A minibinder for a GNAT family N-acetyltransferase

The target is a GNAT family N-acetyltransferase from Paenibacillus.

Target sequence: MHPTEPIEPTDASEYMLTPMTERDAAEICEWRYPAPYDIYQWPAWGVAVREGRDFADPALRERHYRAVRRDGRLCGFAQWLPLVAEDGPPVVRLGLGLHPDDCGSGRGAGFAAFLARETAALHSGCVVDLEVEKDNVRAIRAYERAGFRAVDEYELPIPGRGAGFVVNMIYLPLARS

Starting binder: MSRFKPFDEEDVEGLDKEELLRIASYLIYRKYADDPEYVSRLIKLVAREMSREELMEFLTSDDPFDILERLDEREGR

In silico complex, binder last:
């Protein structure tokens, strides 16, 4: 089975999930965000390969990443990390990024809603959660509009900085679910 | 987090019991993660003893973990 075929969305949407190709990952490595959002940037592709980042490895990329396209063009990505605690429910941690040109354009909530629905459908029986820096108010509001609700808040070490606060949010299926 | 009311009734009213149990299990795990035996016991207790309506009341409560602790005292053995 060839892994490059587009993955059909679960309902009608302007977005489509596809496998993330090496070219997609390398392109995402070139995305640049204005401060303070530059902490979300991927390293340059050459650095990622040299340091053994998971999205640079084809097997790990296929397992944990998807590209998102709008009108056939790469516009974002998803990361799916299964979090299995022996005594907790199954969880998939959703990581996501929207192309810098689309940040602040009002697209964040629709993008997050698309990924939340697709993630829940493809990981049925899991809670879909995410972590977001507390001072990223724009993203938090987009996630709330997408159906996420904050359930916890805590401090974590942040590489290259001291400590930072994150908000933990979970996706609630909409009333039609 | 000392005050905790993440959900209102509109957030949960469309969810079936299985969906409510997953959310409740997640909250129990997050609250009591340093005691995995207690987490496991509470999740099983909630799954066995709470109706859908009681799960909705738990999730929308101002003090959901008091509800769990009282249930555990009453039913846990």
């Amino acid at each position: 089975m060839h892994p490059t075929e587009p993955i059909e969305p679960t309902d009608a949407s302007e977005y489509m999930l596809t496998p993330m190709t090496e070219r997609d990952a390398a392109e995402i490595c070139e995305w640049r965000y204005p401060a303070p959002y530059d902490i979300y940037q991927w390293p340059a592709w050459g650095v990622a390969v040299r340091e053994g980042r998971d999205f640079a490895d084809p097997a790990l990329r296929e397992r944990h990443y998807r590209a998102v396209r709008r009108d056939g063009r790469l516009c974002g990505f998803a990361q799916w990390l299964p979090l299995v605690a022996e005594d907790g429910p199954p969880v998939v941690r959703l990581g996501l990024g929207l192309h810098p040109d689309d940040c602040g354009s009002g697209r964040g909530a629709g993008f997050a809603a698309f990924l939340a629905r697709e993630t829940a459908a493809l990981h049925s029986g899991c809670v879909v959660d995410l972590e977001v820096e507390k001072d990223n108010v724009r993203a938090i509001r987009a996630y709330e509009r997408a159906g996420f609700r904050a359930v916890d808040e805590y401090e974590l070490p942040i590489p290259g900085r001291g400590a930072g606060f994150v908000v933990n949010m979970i996706y609630l299926p909409l009333a039609r679910s | 987090m000392s005050r905790f009311k993440p959900f209102d009734e509109e957030d949960v009213e469309g969810l079936d019991k299985e969906e409510l149990l997953r959310i409740a299990s997640y909250l129990i795990y997050r609250k009591y993660a340093d005691d995995p035996e207690y987490v496991s016991r509470l999740i099983k207790l909630v799954a066995r003893e709470m109706s859908r309506e009681e799960l909705m009341e738990f999730l929308t409560s101002d003090d959901p973990f008091d509800i769990l602790e009282r249930l555990d005292e009453r039913e846990g053995r």

Every structure and every change in binding described here comes from prediction, not from measurement.

1. For binder Arg3 to Lys, the predicted change in binding is negligible. Neither side chain at this loop position keeps in contact with the target. The starting design remains the running best.

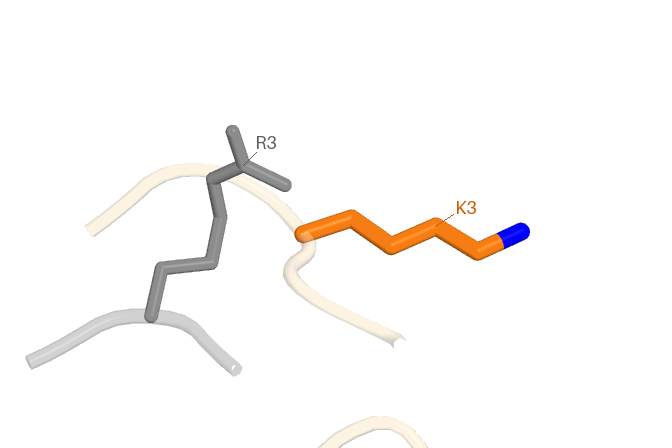
Arg3 to Lys, with the old side chain gray and the new one orange; target residues, blue in close-ups, are too distant to appear here. Throughout, dashed lines are the polar contacts of just the one model drawn; some don't hold up in repeat predictions, and the text doesn't count them.

2. When Glu19 to Asp, Tyr29 to Phe and Arg30 to Lys are introduced in helix 1, the modelled complex is tighter. Asp19 gains a salt bridge to target Arg176, while Phe29 keeps the contacts with target Ala85 and Gly88. Lys30 still bonds to target Asp152 and Asn168, but leaves target Tyr154 and avoids the arginine's close approach to the like-charged target Arg93. Better charge pairing may explain the gain, although no substitution is isolated. All three are carried forward.

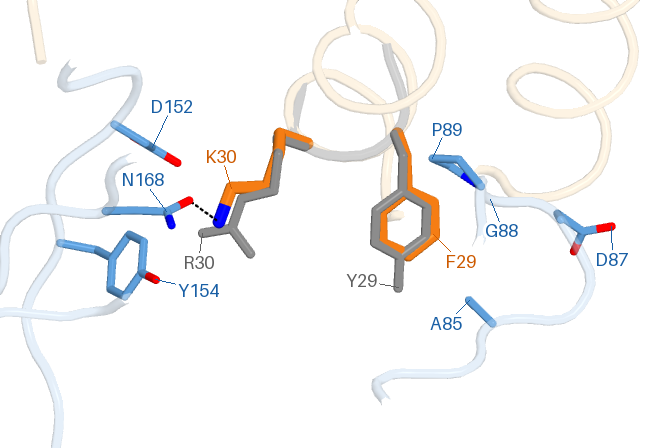
Arg30 to Lys and Tyr29 to Phe, with target Ala85, Gly88, Asp152, Tyr154 and Asn168.

3. The variant with Leu27 to Ile, Lys30 to His and Ser40 to Asn shows a loss in predicted affinity. Ile27 in helix 1 and Asn40 in helix 2 preserve contact with target Val151 and Asp87, respectively. His30, shorter than lysine and mostly neutral, only grazes target Asp152 and Asn168. Binder Arg3 picks up a salt bridge to Asp152, but binder Pro6 and Asp19 lose their contacts. The broken bonds at position 30 are a plausible cause, and the variant is dropped.

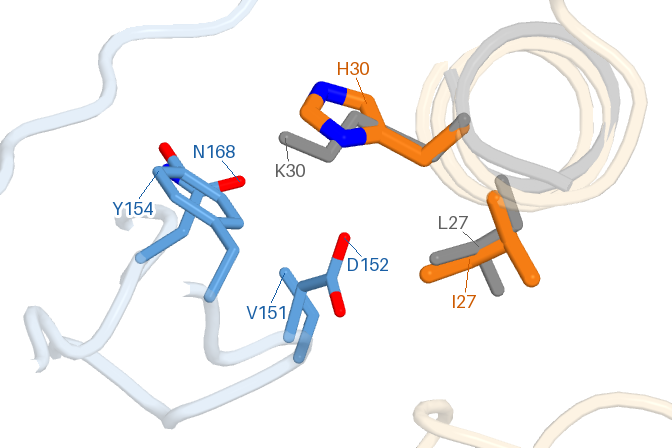
Lys30 to His and Leu27 to Ile, with target Val151, Asp152, Tyr154 and Asn168.

4. Modelling suggests that Lys5 to Ile enhances recognition of the target. The lysine has no lasting contact, whereas Ile5 lies along the target strand from Ala150 to Glu153 and forms a backbone-to-backbone hydrogen bond with Val151. Binder Ser2 and Arg3 also gain hydrogen bonds to this strand. Beta-branched isoleucine favors an extended chain, which probably helps the loop pair with it. The gain comes despite lost contacts, including binder Asp19's salt bridge, and Ile5 joins the running best.

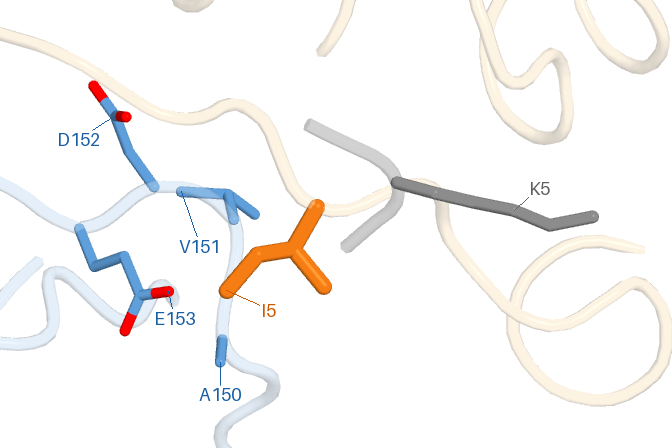
Lys5 to Ile, with target Ala150, Val151, Asp152 and Glu153.

5. With Ser2 to Lys, Asp19 to Val and Arg22 to Met, predicted affinity worsens sharply. Lys2 reaches target Tyr154 and Val19 rests against target Pro173. However, Met22 in helix 1 loses the arginine's hydrogen bond to the backbone of target Gly125, and binder Arg3 loses its backbone pairing with target Glu153. Disturbed strand pairing may contribute, but the substitutions cannot be separated. None is kept.

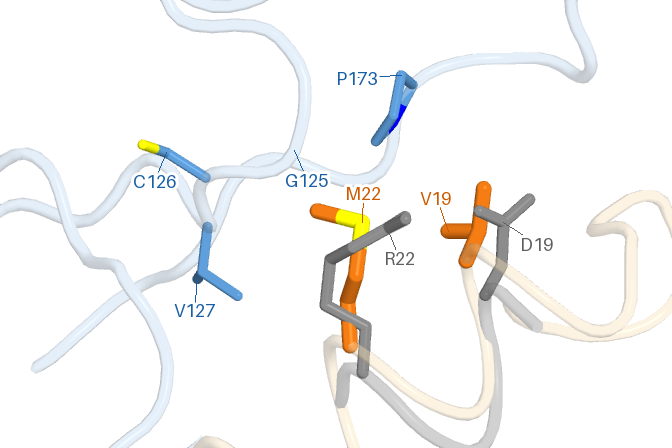
Arg22 to Met and Asp19 to Val, with target Gly125, Cys126, Val127 and Pro173.

6. For Arg22 to Leu alone, computed binding is about the same. Leucine stays against target Val127 but gives up target Gly125. The hydrogen bond there thus seems dispensable, and its loss alone is unlikely to explain the previous result. The running best retains Arg22.

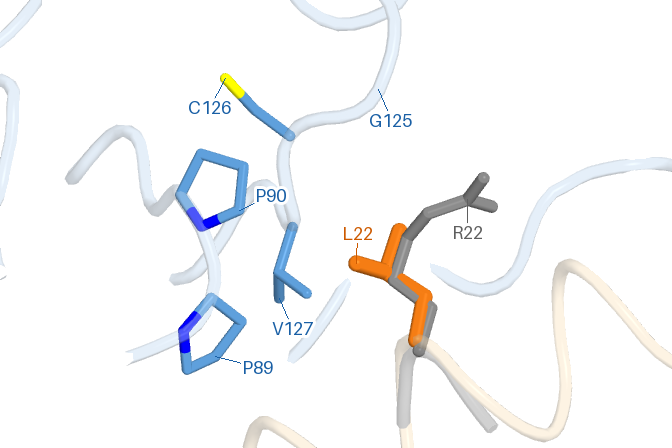
Arg22 to Leu, with target Pro89, Pro90, Gly125, Cys126 and Val127.

7. When Phe7 to Tyr, Arg22 to Tyr and Ser40 to Thr are introduced, the complex is predicted to be far weaker. The binder cannot be placed reliably, so no new contacts explain the loss. In the running best, loop residue Phe7 sits among target Arg149, Val151, Ile170 and Leu172. An added hydroxyl might suit this largely nonpolar patch poorly, but that is conjecture. The variant is set aside.

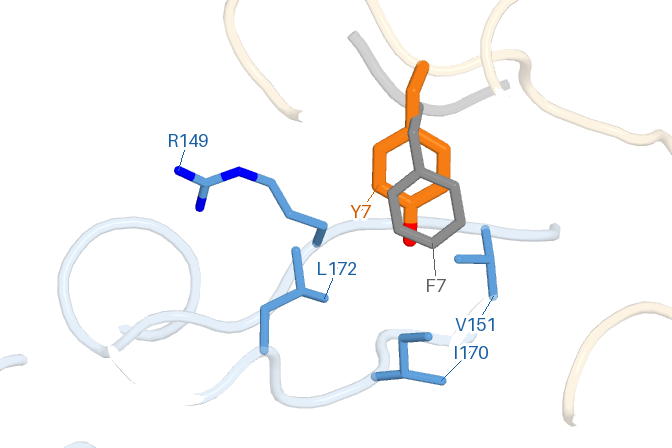
Phe7 to Tyr, with target Arg149, Val151, Ile170 and Leu172.

8. The Phe29 to Trp variant shows a gain in predicted affinity. Phenylalanine touches target Ala85, Gly88 and Pro89. The larger indole keeps Pro89 and exchanges the others for target Leu83, Val84 and Val91, probably burying more hydrophobic surface. Trp29 is carried forward.

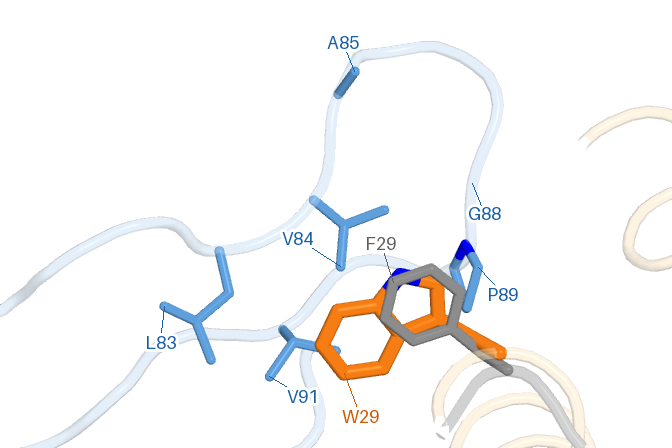
Phe29 to Trp, with target Leu83, Val84, Ala85, Gly88, Pro89 and Val91.

9. Modelling suggests that Arg22 to Leu, Leu27 to Tyr and Tyr38 to Arg together have little effect on recognition. Leu22 trades target Gly125 for Pro90 while keeping Val127, and Tyr27 meets target Val151 more fully than leucine does. Position 38, in helix 2, has no persistent contact in either form. The added packing brings no evident net benefit, and the running best stands.

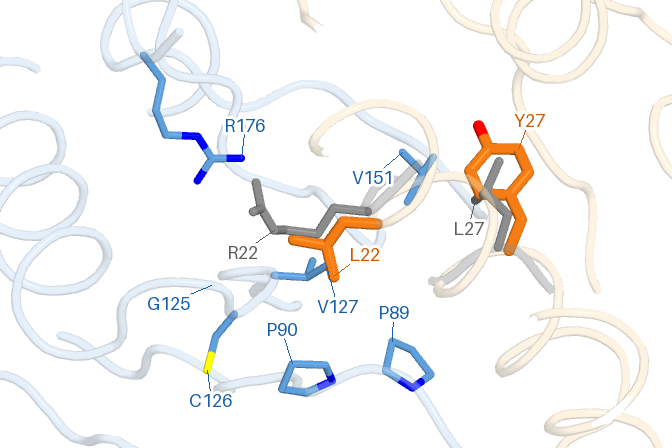
Arg22 to Leu and Leu27 to Tyr, with target Pro90, Gly125, Val127 and Val151.

10. With Ser40 to Lys, predicted affinity is maintained. Ser40 has no stable contact in the running best. The longer lysine reaches target Asp87 but forms no salt bridge, which may be why it adds little. It is not adopted.

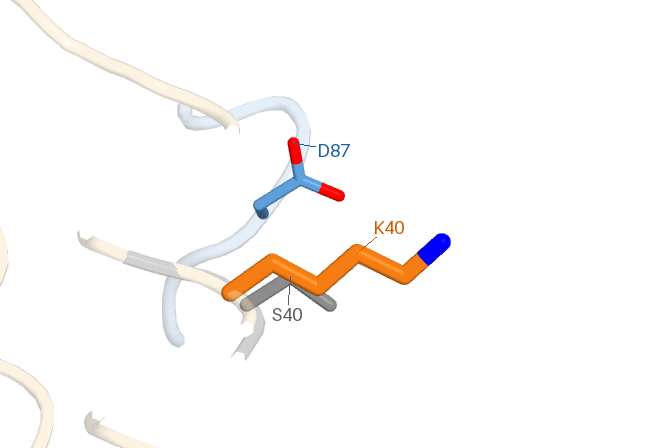
Ser40 to Lys, with target Asp87.

11. For Met1 to Gly, Arg22 to Leu and Leu27 to Tyr, no appreciable change in binding is predicted. The first residue only brushes the target around Glu153 and Tyr154, with or without a side chain. Leu22 and Tyr27 again lie against target Val127 and Val151, respectively. These positions appear tolerant of such substitutions, and the running best is unchanged.

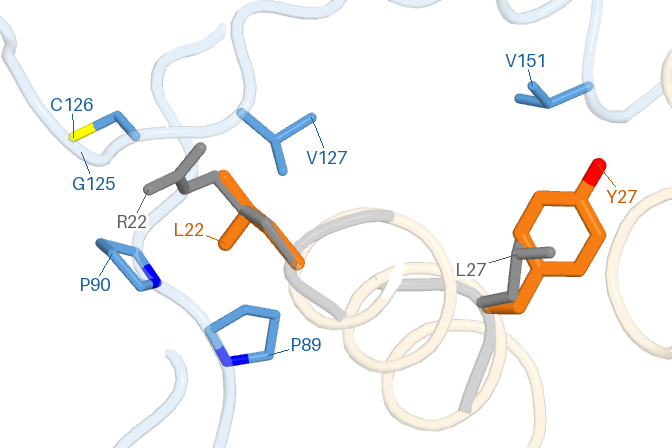
Arg22 to Leu and Leu27 to Tyr, with target Gly125, Cys126, Val127 and Val151.

12. When Asp11 to Trp is introduced, the modelled complex is much weaker. This loop aspartate forms a salt bridge with target Arg149, whereas tryptophan touches the arginine without balancing its charge. Binder Phe7 also loses contact with target Leu172, among other shifts. The lost charge, the added bulk or both may be responsible. Asp11 stays.

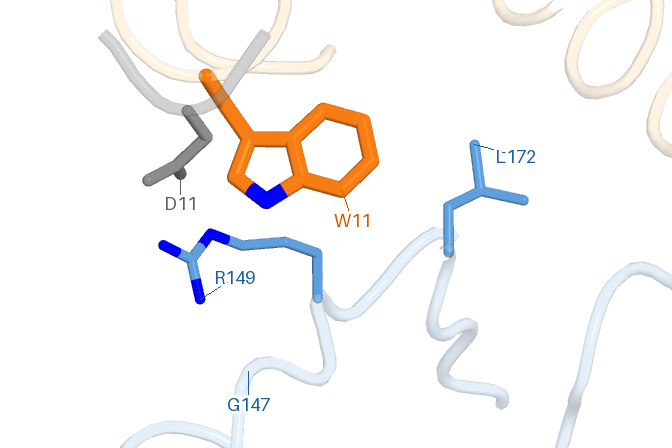
Asp11 to Trp, with target Gly147, Arg149 and Leu172.

13. The variant with Arg3 to Ile, Phe7 to Ala and Asp11 to His shows a large loss in predicted affinity. Ile3 lacks the arginine's backbone hydrogen bonds and its salt bridge to target Glu153. Ala7 leaves the hydrophobic patch nearly vacant, and His11 offers target Arg149 a hydrogen bond in place of a salt bridge. Binder Ile5 also loses its pairing with target Val151, suggesting that the whole loop loosens. The variant is discarded.

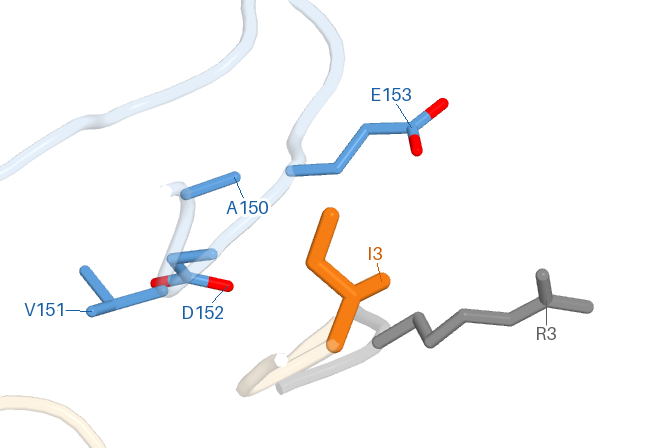
Arg3 to Ile, with target Ala150, Val151, Asp152 and Glu153.

14. Modelling suggests that Phe4 to Leu, Phe7 to Ile and Tyr26 to His greatly hinder recognition. In the running best, Tyr26 in helix 1 rests against target Val91, Val127 and Ile170 and hydrogen-bonds to target Asp129 and Asn168. The variant docks differently: Leu4 moves from target Asp152 to Glu86, Ile7 skims target Val84, and His26 meets target Leu83 and Arg93. The original aromatic residues probably help fix the binder's orientation, though their individual shares are unknown. All are retained.

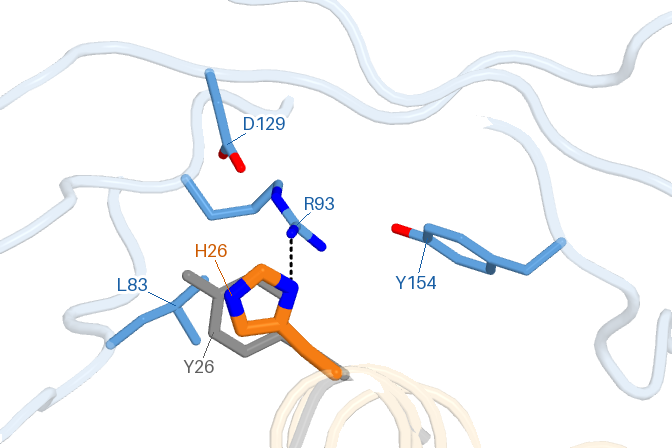
Tyr26 to His, with target Leu83, Arg93, Asp129 and Tyr154.

15. With Arg22 to Leu alone, now in the presence of Trp29, predicted affinity holds about level. Leucine again keeps target Val127 and loses Gly125. Binder Lys30 also exchanges its salt bridge with target Asp152 for a hydrogen bond to target Tyr154, so that bridge may not be essential. The substitution is not kept.

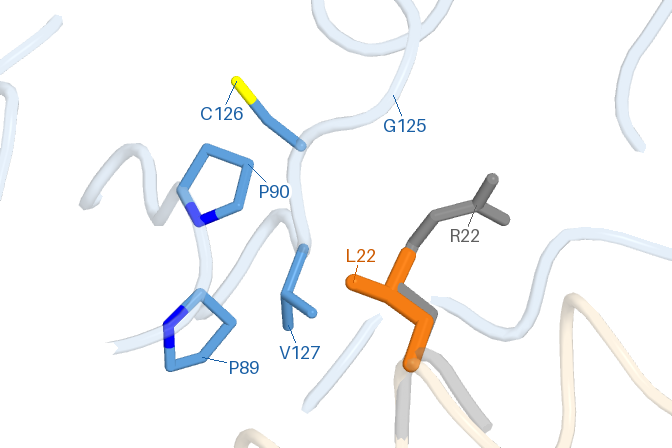
Arg22 to Leu, with target Pro89, Pro90, Gly125, Cys126 and Val127.

The best design overall is variant 8, which differs from the start by Lys5 to Ile, Glu19 to Asp, Tyr29 to Trp and Arg30 to Lys. It is predicted to bind far better than the starting design, and its interface is modelled with confidence.

Final binder: MSRFIPFDEEDVEGLDKEDLLRIASYLIWKKYADDPEYVSRLIKLVAREMSREELMEFLTSDDPFDILERLDEREGR

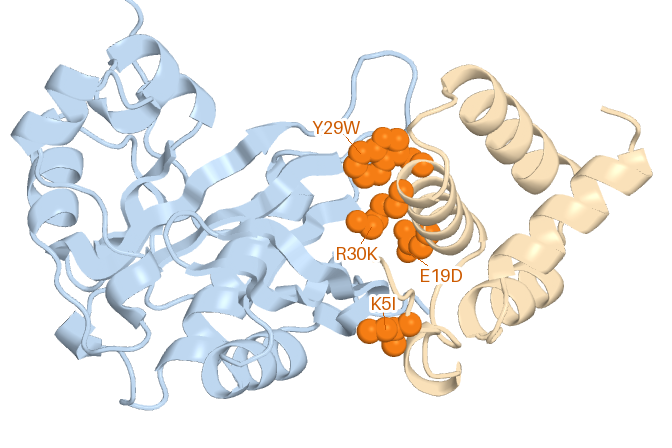
The final complex, with the target pale blue, the binder pale orange and the side chains that differ from the start as orange spheres.

The predictions favor a binder that grips this target with its N-terminal loop and first helix. In the loop, they favor isoleucine at position 5, with backbone pairing to target Val151 and Glu153; phenylalanine at 7, over target Val151, Ile170 and Leu172; and a small acidic residue at 11, facing target Arg149. In the helix, they favor tyrosine at 26, combining nonpolar contact with hydrogen bonds; a large aromatic at 29, reaching target Leu83, Val84 and Val91; and lysine at 30, near target Asp152 and Asn168. Single substitutions support the choices at 5, 11 and 29, while those at 7, 26 and 30 rest on contacts and combined substitutions.

Extra contact from binder positions 27 and 40 brings no predicted gain, and position 22 accepts leucine. The changes to avoid, according to the predictions, are those that loosen the loop's strand pairing, put a bulky neutral residue at 11, or strip the aromatic contacts at 7 and 26.